Biochemist: This site on nitrogen regulatory protein P-II mixes charged and nonpolar helical surface with an exposed strand edge. How can a nanobody cover the greasy parts while satisfying the polar groups it takes away from water?

The target sequence: MHHRKRIEIVVERVRADDVTDLLDRLGATGWTILPVLSGRGRRGVRLGGDLSGVLDNVVIVCIASEAVTARVLDASDELLGARPAIVSITDCTVLRADHF

The starting nanobody: EVQLVESGGGLVQAGGSLRLFCAASGFTFSEYLMAWLRQAPGKRREWVADISTTGELDYADSVKDRFTISRDNAKNTVSLQMNSLKPEDTAIYFCARFYLGPTIILTAPDPENYYWGQGTQVTVSS

Structure prediction before any mutation:
Amino acid sequence: MHHRKRIEIVVERVRADDVTDLLDRLGATGWTILPVLSGRGRRGVRLGGDLSGVLDNVVIVCIASEAVTARVLDASDELLGARPAIVSITDCTVLRADHF
Amino acid sequence: EVQLVESGGGLVQAGGSLRLFCAASGFTFSEYLMAWLRQAPGKRREWVADISTTGELDYADSVKDRFTISRDNAKNTVSLQMNSLKPEDTAIYFCARFYLGPTIILTAPDPENYYWGQGTQVTVSS
């Protein structure tokens, strides 16, 4: 059992490749892109079905070491620029460290 | 209130050694990943080495096997032993901290999660 960080990044779909490229450069060993069915935010992002707001978003999930996570925080200006994004980081435990 | 104070920089000839120190205050030191970054004139700041809250080490390829990072949680210090110095190592070296959890949610950069000191100059002459 090994301590890791779970990084979740909510961004517009059009930014997804830029974010995963950044994660690769920062040393992430893998990531997963999940579609968003619907959502609601503090900025009044439209709920799914009417306009493209929430349906244009994805969630990028990355299980990472503390070192990679620190690099993501250091790059937060690039991630959290003028366009909407949410970065959340939580603790997690992985069964096999060499797969992450 | 938060302070990271770097020291130990200076002028040294190629092949020489220096030891940098970073004194930390104003926060719970053991809860932070600590790092050394450096910036040469006209270049972007780059990661040199880091040491996690659990003592895991990581190094940039360019300094691996020459530099050693360590921390002393009792004294709230981080050090960087730099051996076999090259002119390419010339830079301002910064001590930095990163708080990694247990939970962080960001919609904008938050200085409470990271912070850099003022830096110390290292100059390696050929």

Structural biologist: All structures and binding outcomes here are computed, not measured. Numbering runs sequentially along each chain, without an antibody scheme. Initially, the binder's CDR1, CDR2 and framework meet the target helix around E66 to D74, while CDR3 contacts that helix and pairs with target strand residues V87, I89 and D91.

Biochemist: If the binder's Y99→G were the only difference from the start, would binding remain the same?

Structural biologist: No, predicted binding falls sharply. Y99 in CDR3 only grazes target L73, so contacts don't explain why the design has no reliable pose. Glycine may make the loop too flexible.

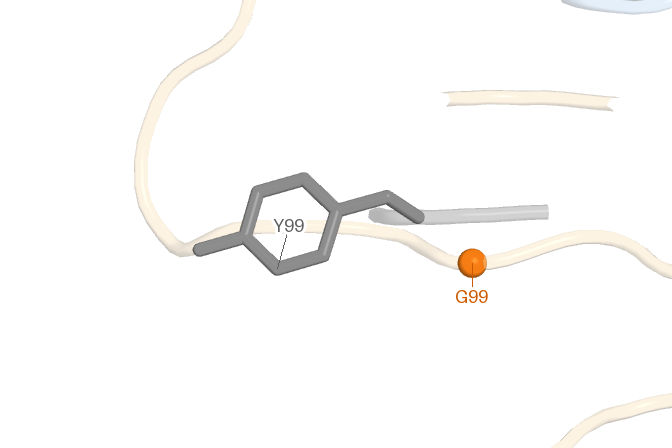
Y99→G, with the old side chain gray and the new orange; target residues, blue in other close-ups, are too distant to appear. Dashes in these pictures mark polar contacts in a single prediction; a bond that most other predictions lack is treated as absent in the text.

Biochemist: What does D58→E do to the interaction?

Structural biologist: Nothing notable in the prediction. This CDR2 position keeps its salt bridge to target R71 but loses contact with A67. The start remains the running best.

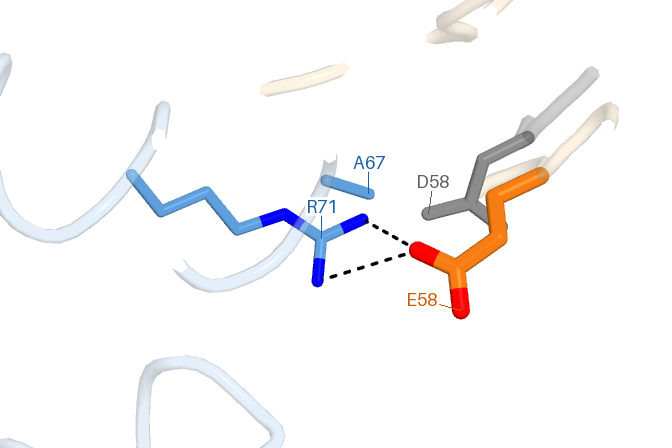
D58→E beside target A67 and R71.

Biochemist: How does L100→P fare against the running best?

Structural biologist: Far worse, as modelled, with no dependable placement. L100 in CDR3 lies against target E66, T69 and A70, and its backbone hydrogen-bonds to K5. Proline's ring probably distorts that arrangement.

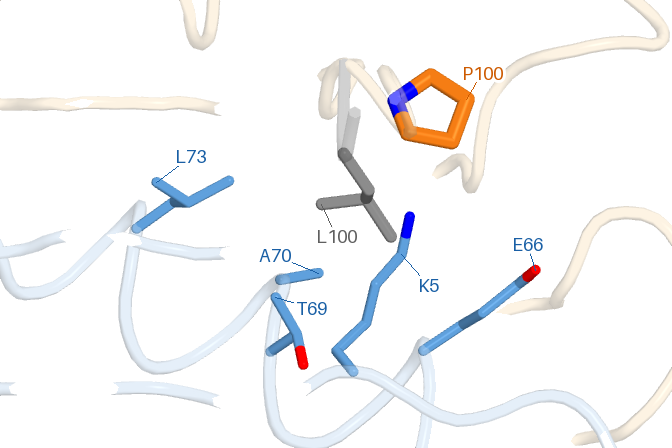
L100→P with target K5, E66, T69, A70 and L73.

Biochemist: How does I105→V change affinity?

Structural biologist: Predicted affinity is about unchanged. Either CDR3 residue just brushes target I86, V87 and S88, so the extra carbon seems dispensable. I105 stays.

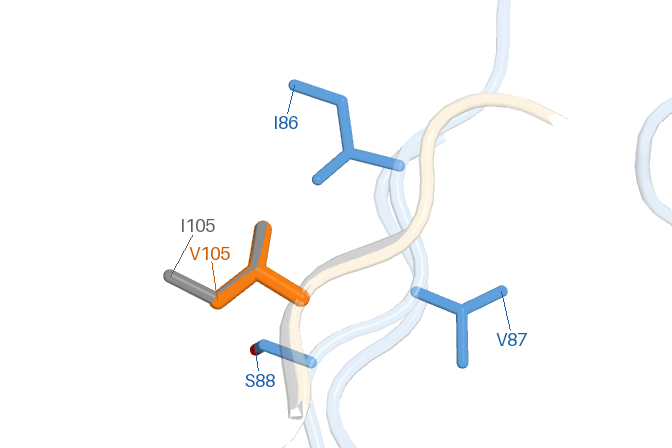
I105→V along target I86, V87 and S88.

Biochemist: What's the verdict on S52→R + F98→L + L106→I?

Structural biologist: Unfavorable: much weaker predicted binding, without a trustworthy pose. Originally, S52 in CDR2 touches target E66. In CDR3, F98 covers target A70, L73 and D74, while L106 meets target L80 and pairs backbones with V87. Crowding by arginine or reshaped nonpolar contacts could be responsible, but no substitution is isolated.

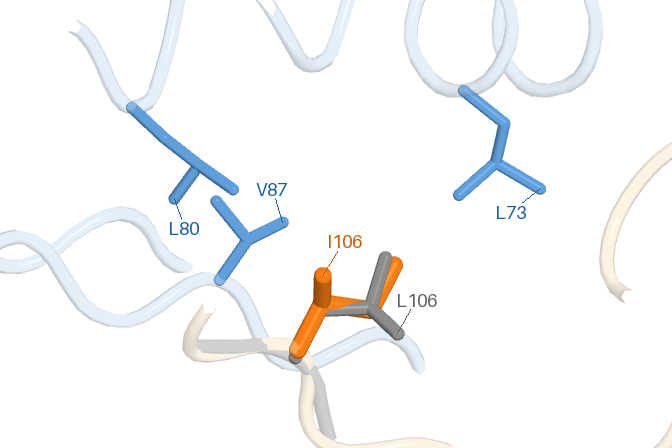
L106→I near target L73, L80 and V87.

Biochemist: What does D58→S + I104→V + Y114→K do to affinity?

Structural biologist: It raises predicted affinity, making this the running best. S58 replaces the salt bridge to target R71 with a hydrogen bond. In CDR3, V104 keeps its backbone pairing with target I89 and now nestles against it. Where Y114 hardly reached the target, K114 forms a salt bridge with D77 and hydrogen-bonds to S76 and the D74 backbone. Binder R45 also pairs with target D74. Lysine plausibly suits this acidic patch, though credit belongs to the set.

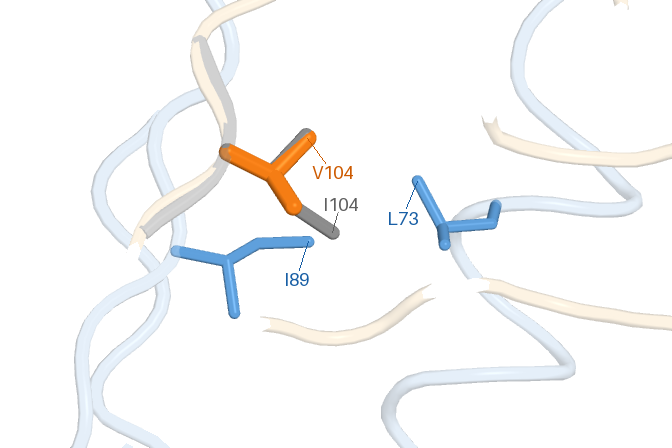
I104→V beside target L73 and I89.

Biochemist: With only S52→A added, would binding remain the same?

Structural biologist: No, it is predicted to increase, and A52 is carried forward. Both residues touch target E66, and binder T53 now rests against that glutamate too. Removing the hydroxyl may let CDR2 settle closer.

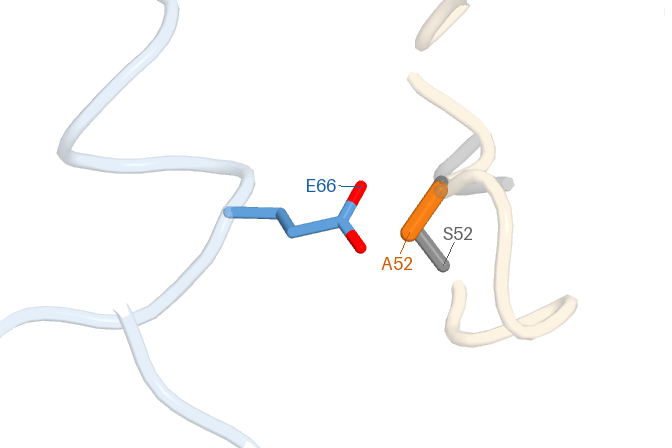
S52→A beside target E66.

Biochemist: What does F98→V do to the interaction?

Structural biologist: It greatly loosens the modelled interaction. The ring lay against target A70 and D74; valine touches A70 and L73. Binder K114 switches its salt bridge from target D77 to D74 and loses hydrogen bonds to L73 and S76. The ring's bulk may support this neighboring network.

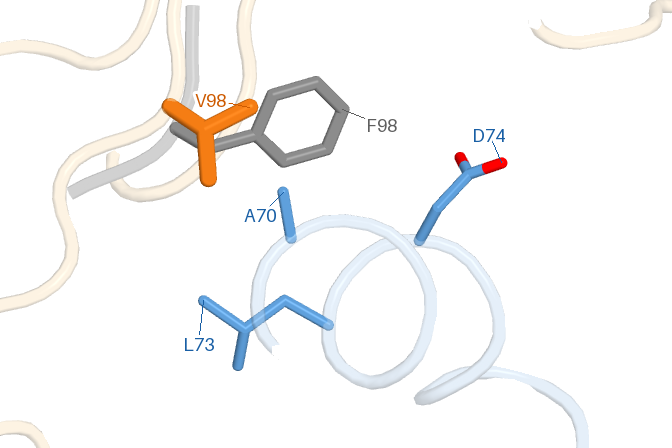
F98→V with target A70, L73 and D74.

Biochemist: How does T53→Y fare?

Structural biologist: Far worse in the prediction. Tyrosine still hydrogen-bonds to target E66, but threonine's backbone bond and close fit there disappear. Binder A52 loses its contact too, and binder E56 approaches the like-charged glutamate. The ring probably displaces CDR2.

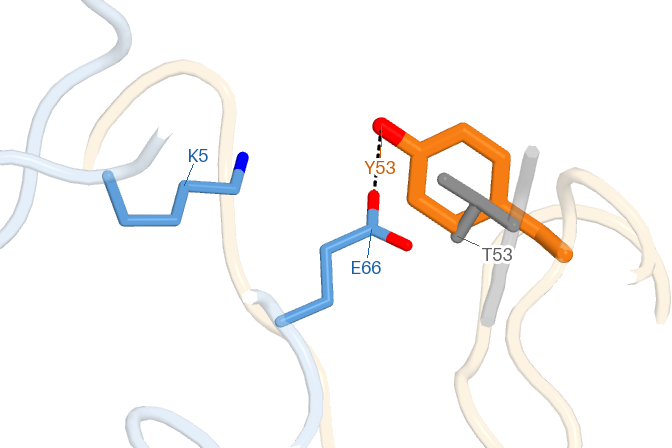
T53→Y near target K5 and E66.

Biochemist: How does A52→D + I105→T + K114→N change affinity?

Structural biologist: It is expected to lower it greatly. D52 puts negative charge beside target E66, while N114 gives up lysine's hydrogen bonds and its salt bridge to target D77. T105, like isoleucine, only skims the strand. Both charge changes are plausible culprits.

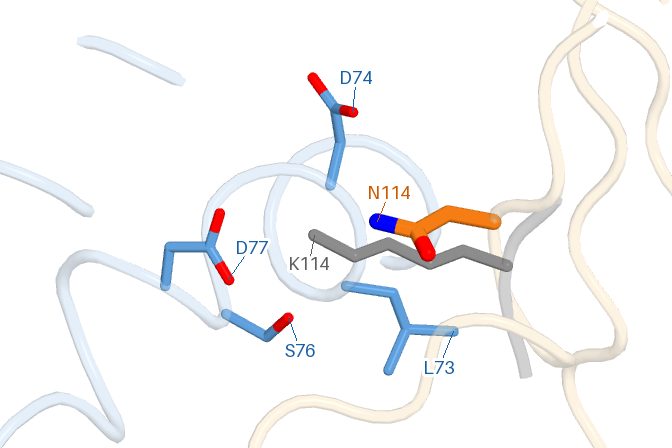
K114→N with target L73, D74, S76 and D77.

Biochemist: What's the verdict on A52→D alone?

Structural biologist: Unfavorable: weaker predicted binding. Contact with target E66 persists, but the carboxylates presumably repel. The loss is smaller than in the previous design, suggesting that its other substitutions added to the damage.

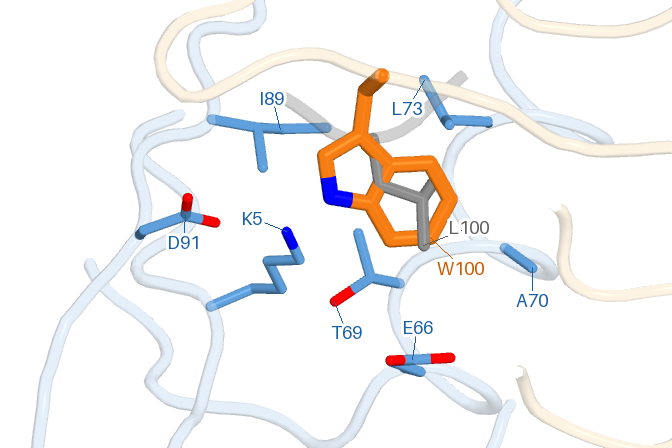
L100→W among target K5, E66, T69, A70, L73, I89 and D91.

Biochemist: Before moving on, what does L100→W, which comes just before that single substitution, do to affinity?

Structural biologist: It sharply reduces predicted affinity, leaving no convincing pose. Leucine fits against target E66, T69, A70 and L73, where a rigid indole is probably too bulky. Neither W100 nor D52 is kept.

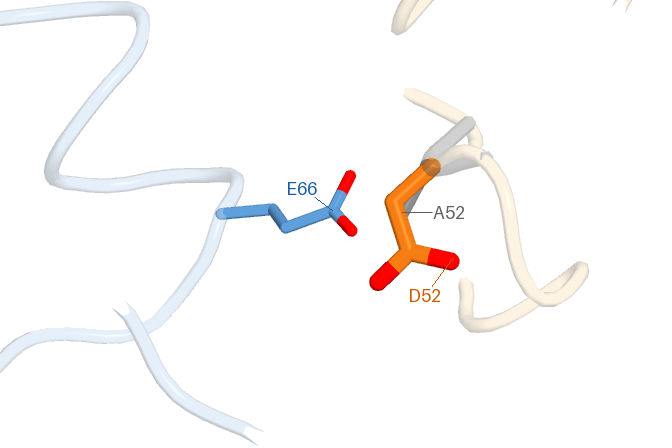
A52→D beside target E66.

Biochemist: With T54→S + S58→D + K114→Y, would binding remain the same?

Structural biologist: No, it is predicted to decrease. Position 54 in CDR2 stays marginal to target E66, and D58 regains target A67 and the R71 salt bridge. Y114 hydrogen-bonds to target S76 and D77 but offers no charge, while binder T53 fits less closely. This is consistent with lysine mattering, without proving it.

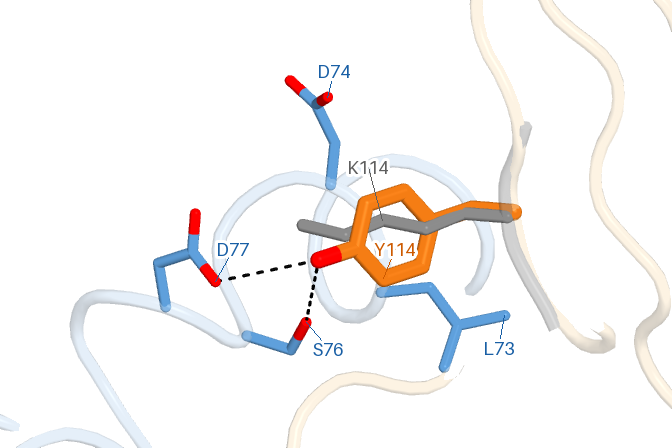
K114→Y with target L73, D74, S76 and D77.

Biochemist: What does Y99→T + P102→T + T103→V do to the interaction?

Structural biologist: It loosens it markedly, as computed. T102 loses proline's backbone bond to target D91, although V103 gains one to target I89. Position 99 still only grazes target L73, and binder L100 loses target A70. CDR3 may depend on Y99 or P102 for its shape.

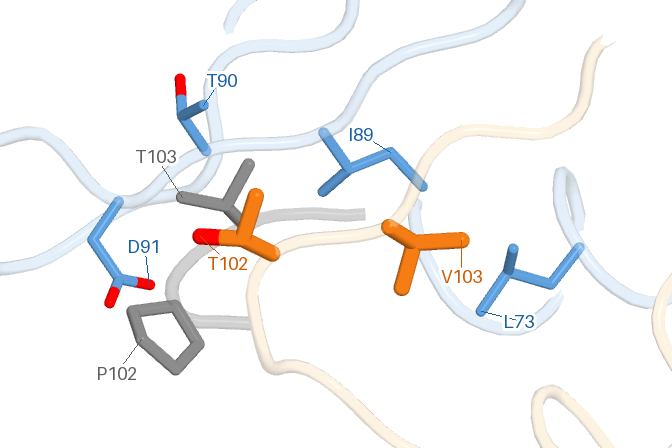
P102→T + T103→V near target L73, I89, T90 and D91.

Biochemist: How does A52→S + F98→Y + A108→R fare?

Structural biologist: About equally in the prediction, so the running best stands. Y98 keeps the ring contacts and adds a hydrogen bond to target D74. S52 still touches target E66, but binder T53 loses its hold there. Position 108 in CDR3 remains peripheral to target L80. Gains and losses may cancel.

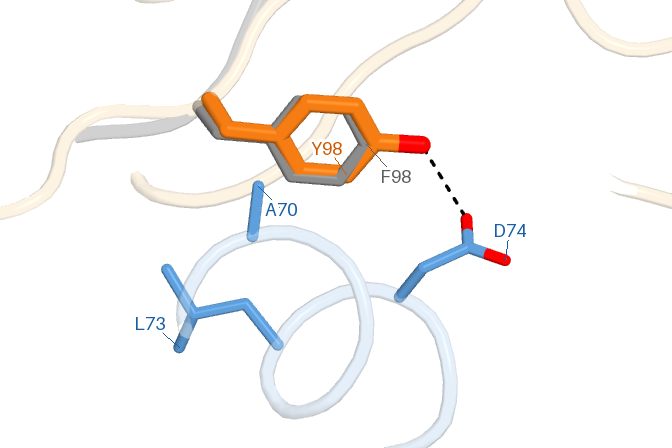
F98→Y with target A70, L73 and D74.

Biochemist: How does L100→M change affinity?

Structural biologist: It raises predicted affinity and joins the running best. Methionine keeps the backbone bond to target K5 and contacts with E66, T69 and A70, trading L73 for contact with K5. Binder G101 gains a backbone bond to that lysine, though some contacts elsewhere go, including binder S58's bond to target R71. A flexible, unbranched chain seems to fit this space better.

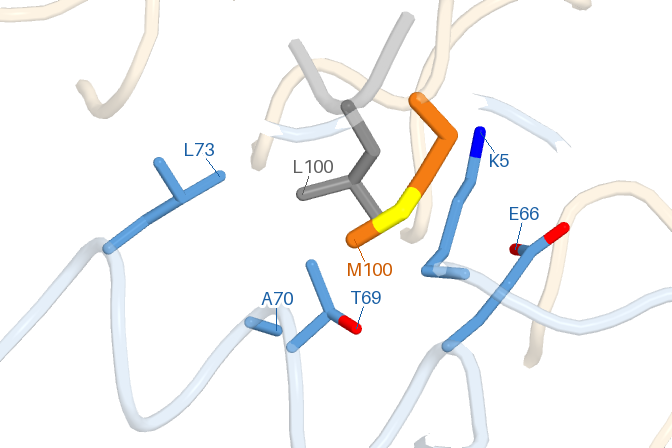
L100→M with target K5, E66, T69, A70 and L73.

Biochemist: What's the verdict on T53→V?

Structural biologist: Unfavorable: weaker modelled binding. Similarly sized valine keeps the backbone bond and contact with target E66 but loses the side-chain hydrogen bond. New bonds from binder T54 and S58 apparently don't make up for the hydroxyl.

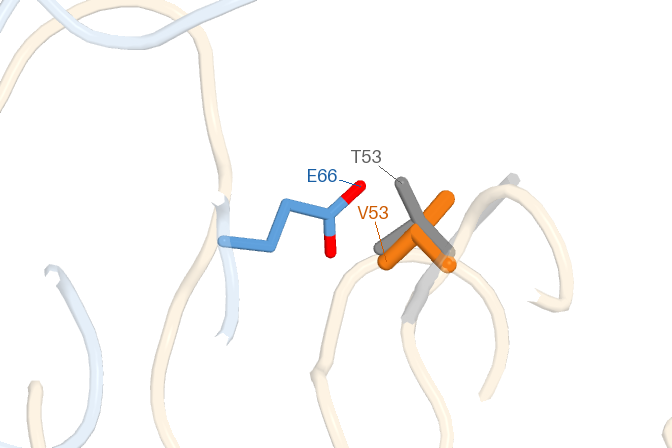
T53→V beside target E66.

Biochemist: What does T53→E + L106→F + A108→Y do to affinity?

Structural biologist: Predicted affinity drops steeply, and no pose is reliable. E53 could repel target E66, threonine's former partner, and the rings at 106 and 108 could crowd the region around target L80. Their effects can't be separated.

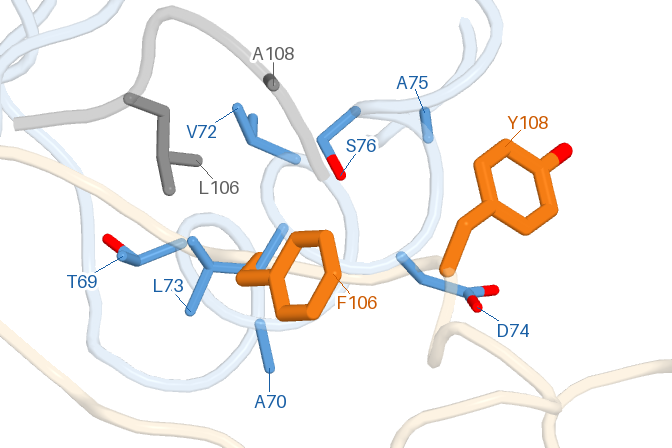
L106→F + A108→Y, laid onto the earlier design's pose, with target T69, A70 and V72 through S76.

Biochemist: Which design is best overall?

Structural biologist: The one carrying S52→A + D58→S + L100→M + I104→V + Y114→K. Its predicted binding is far better than the start's, with moderate confidence in the interface.

Its sequence: EVQLVESGGGLVQAGGSLRLFCAASGFTFSEYLMAWLRQAPGKRREWVADIATTGELSYADSVKDRFTISRDNAKNTVSLQMNSLKPEDTAIYFCARFYMGPTVILTAPDPENKYWGQGTQVTVSS

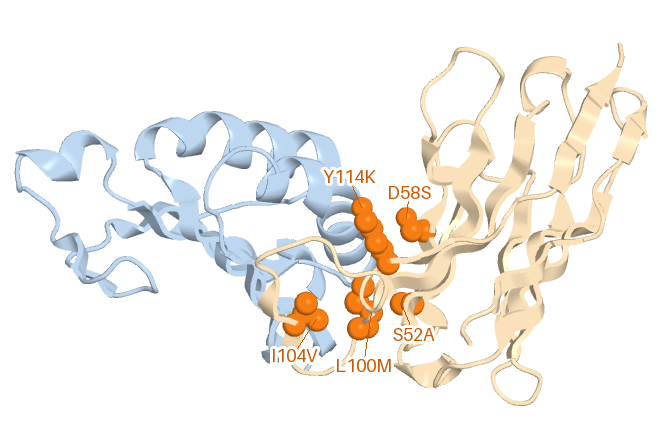
The final complex, with target pale blue, binder pale orange and side chains that differ from the start as orange spheres.

Biochemist: So what does this target want from a binder?

Structural biologist: Around target E66 and K5, the predictions favor small, uncharged alanine at binder position 52, threonine's compact hydroxyl at 53 and flexible methionine at 100. Along the helix, they favor an aromatic ring at 98, alongside binder L33 and W47, and complementary charges: binder D50, R45 and K114 face target R71, D74 and D77, respectively. Binder P102, V104 and L106 hold the target strand through backbone bonds, with L106 and P109 covering target L80.

They disfavor acid at binder position 52, bulk or a missing hydroxyl at 53, a small residue at 98, and proline or tryptophan at 100. Glycine at 99 is also best avoided, even though that position scarcely meets the target.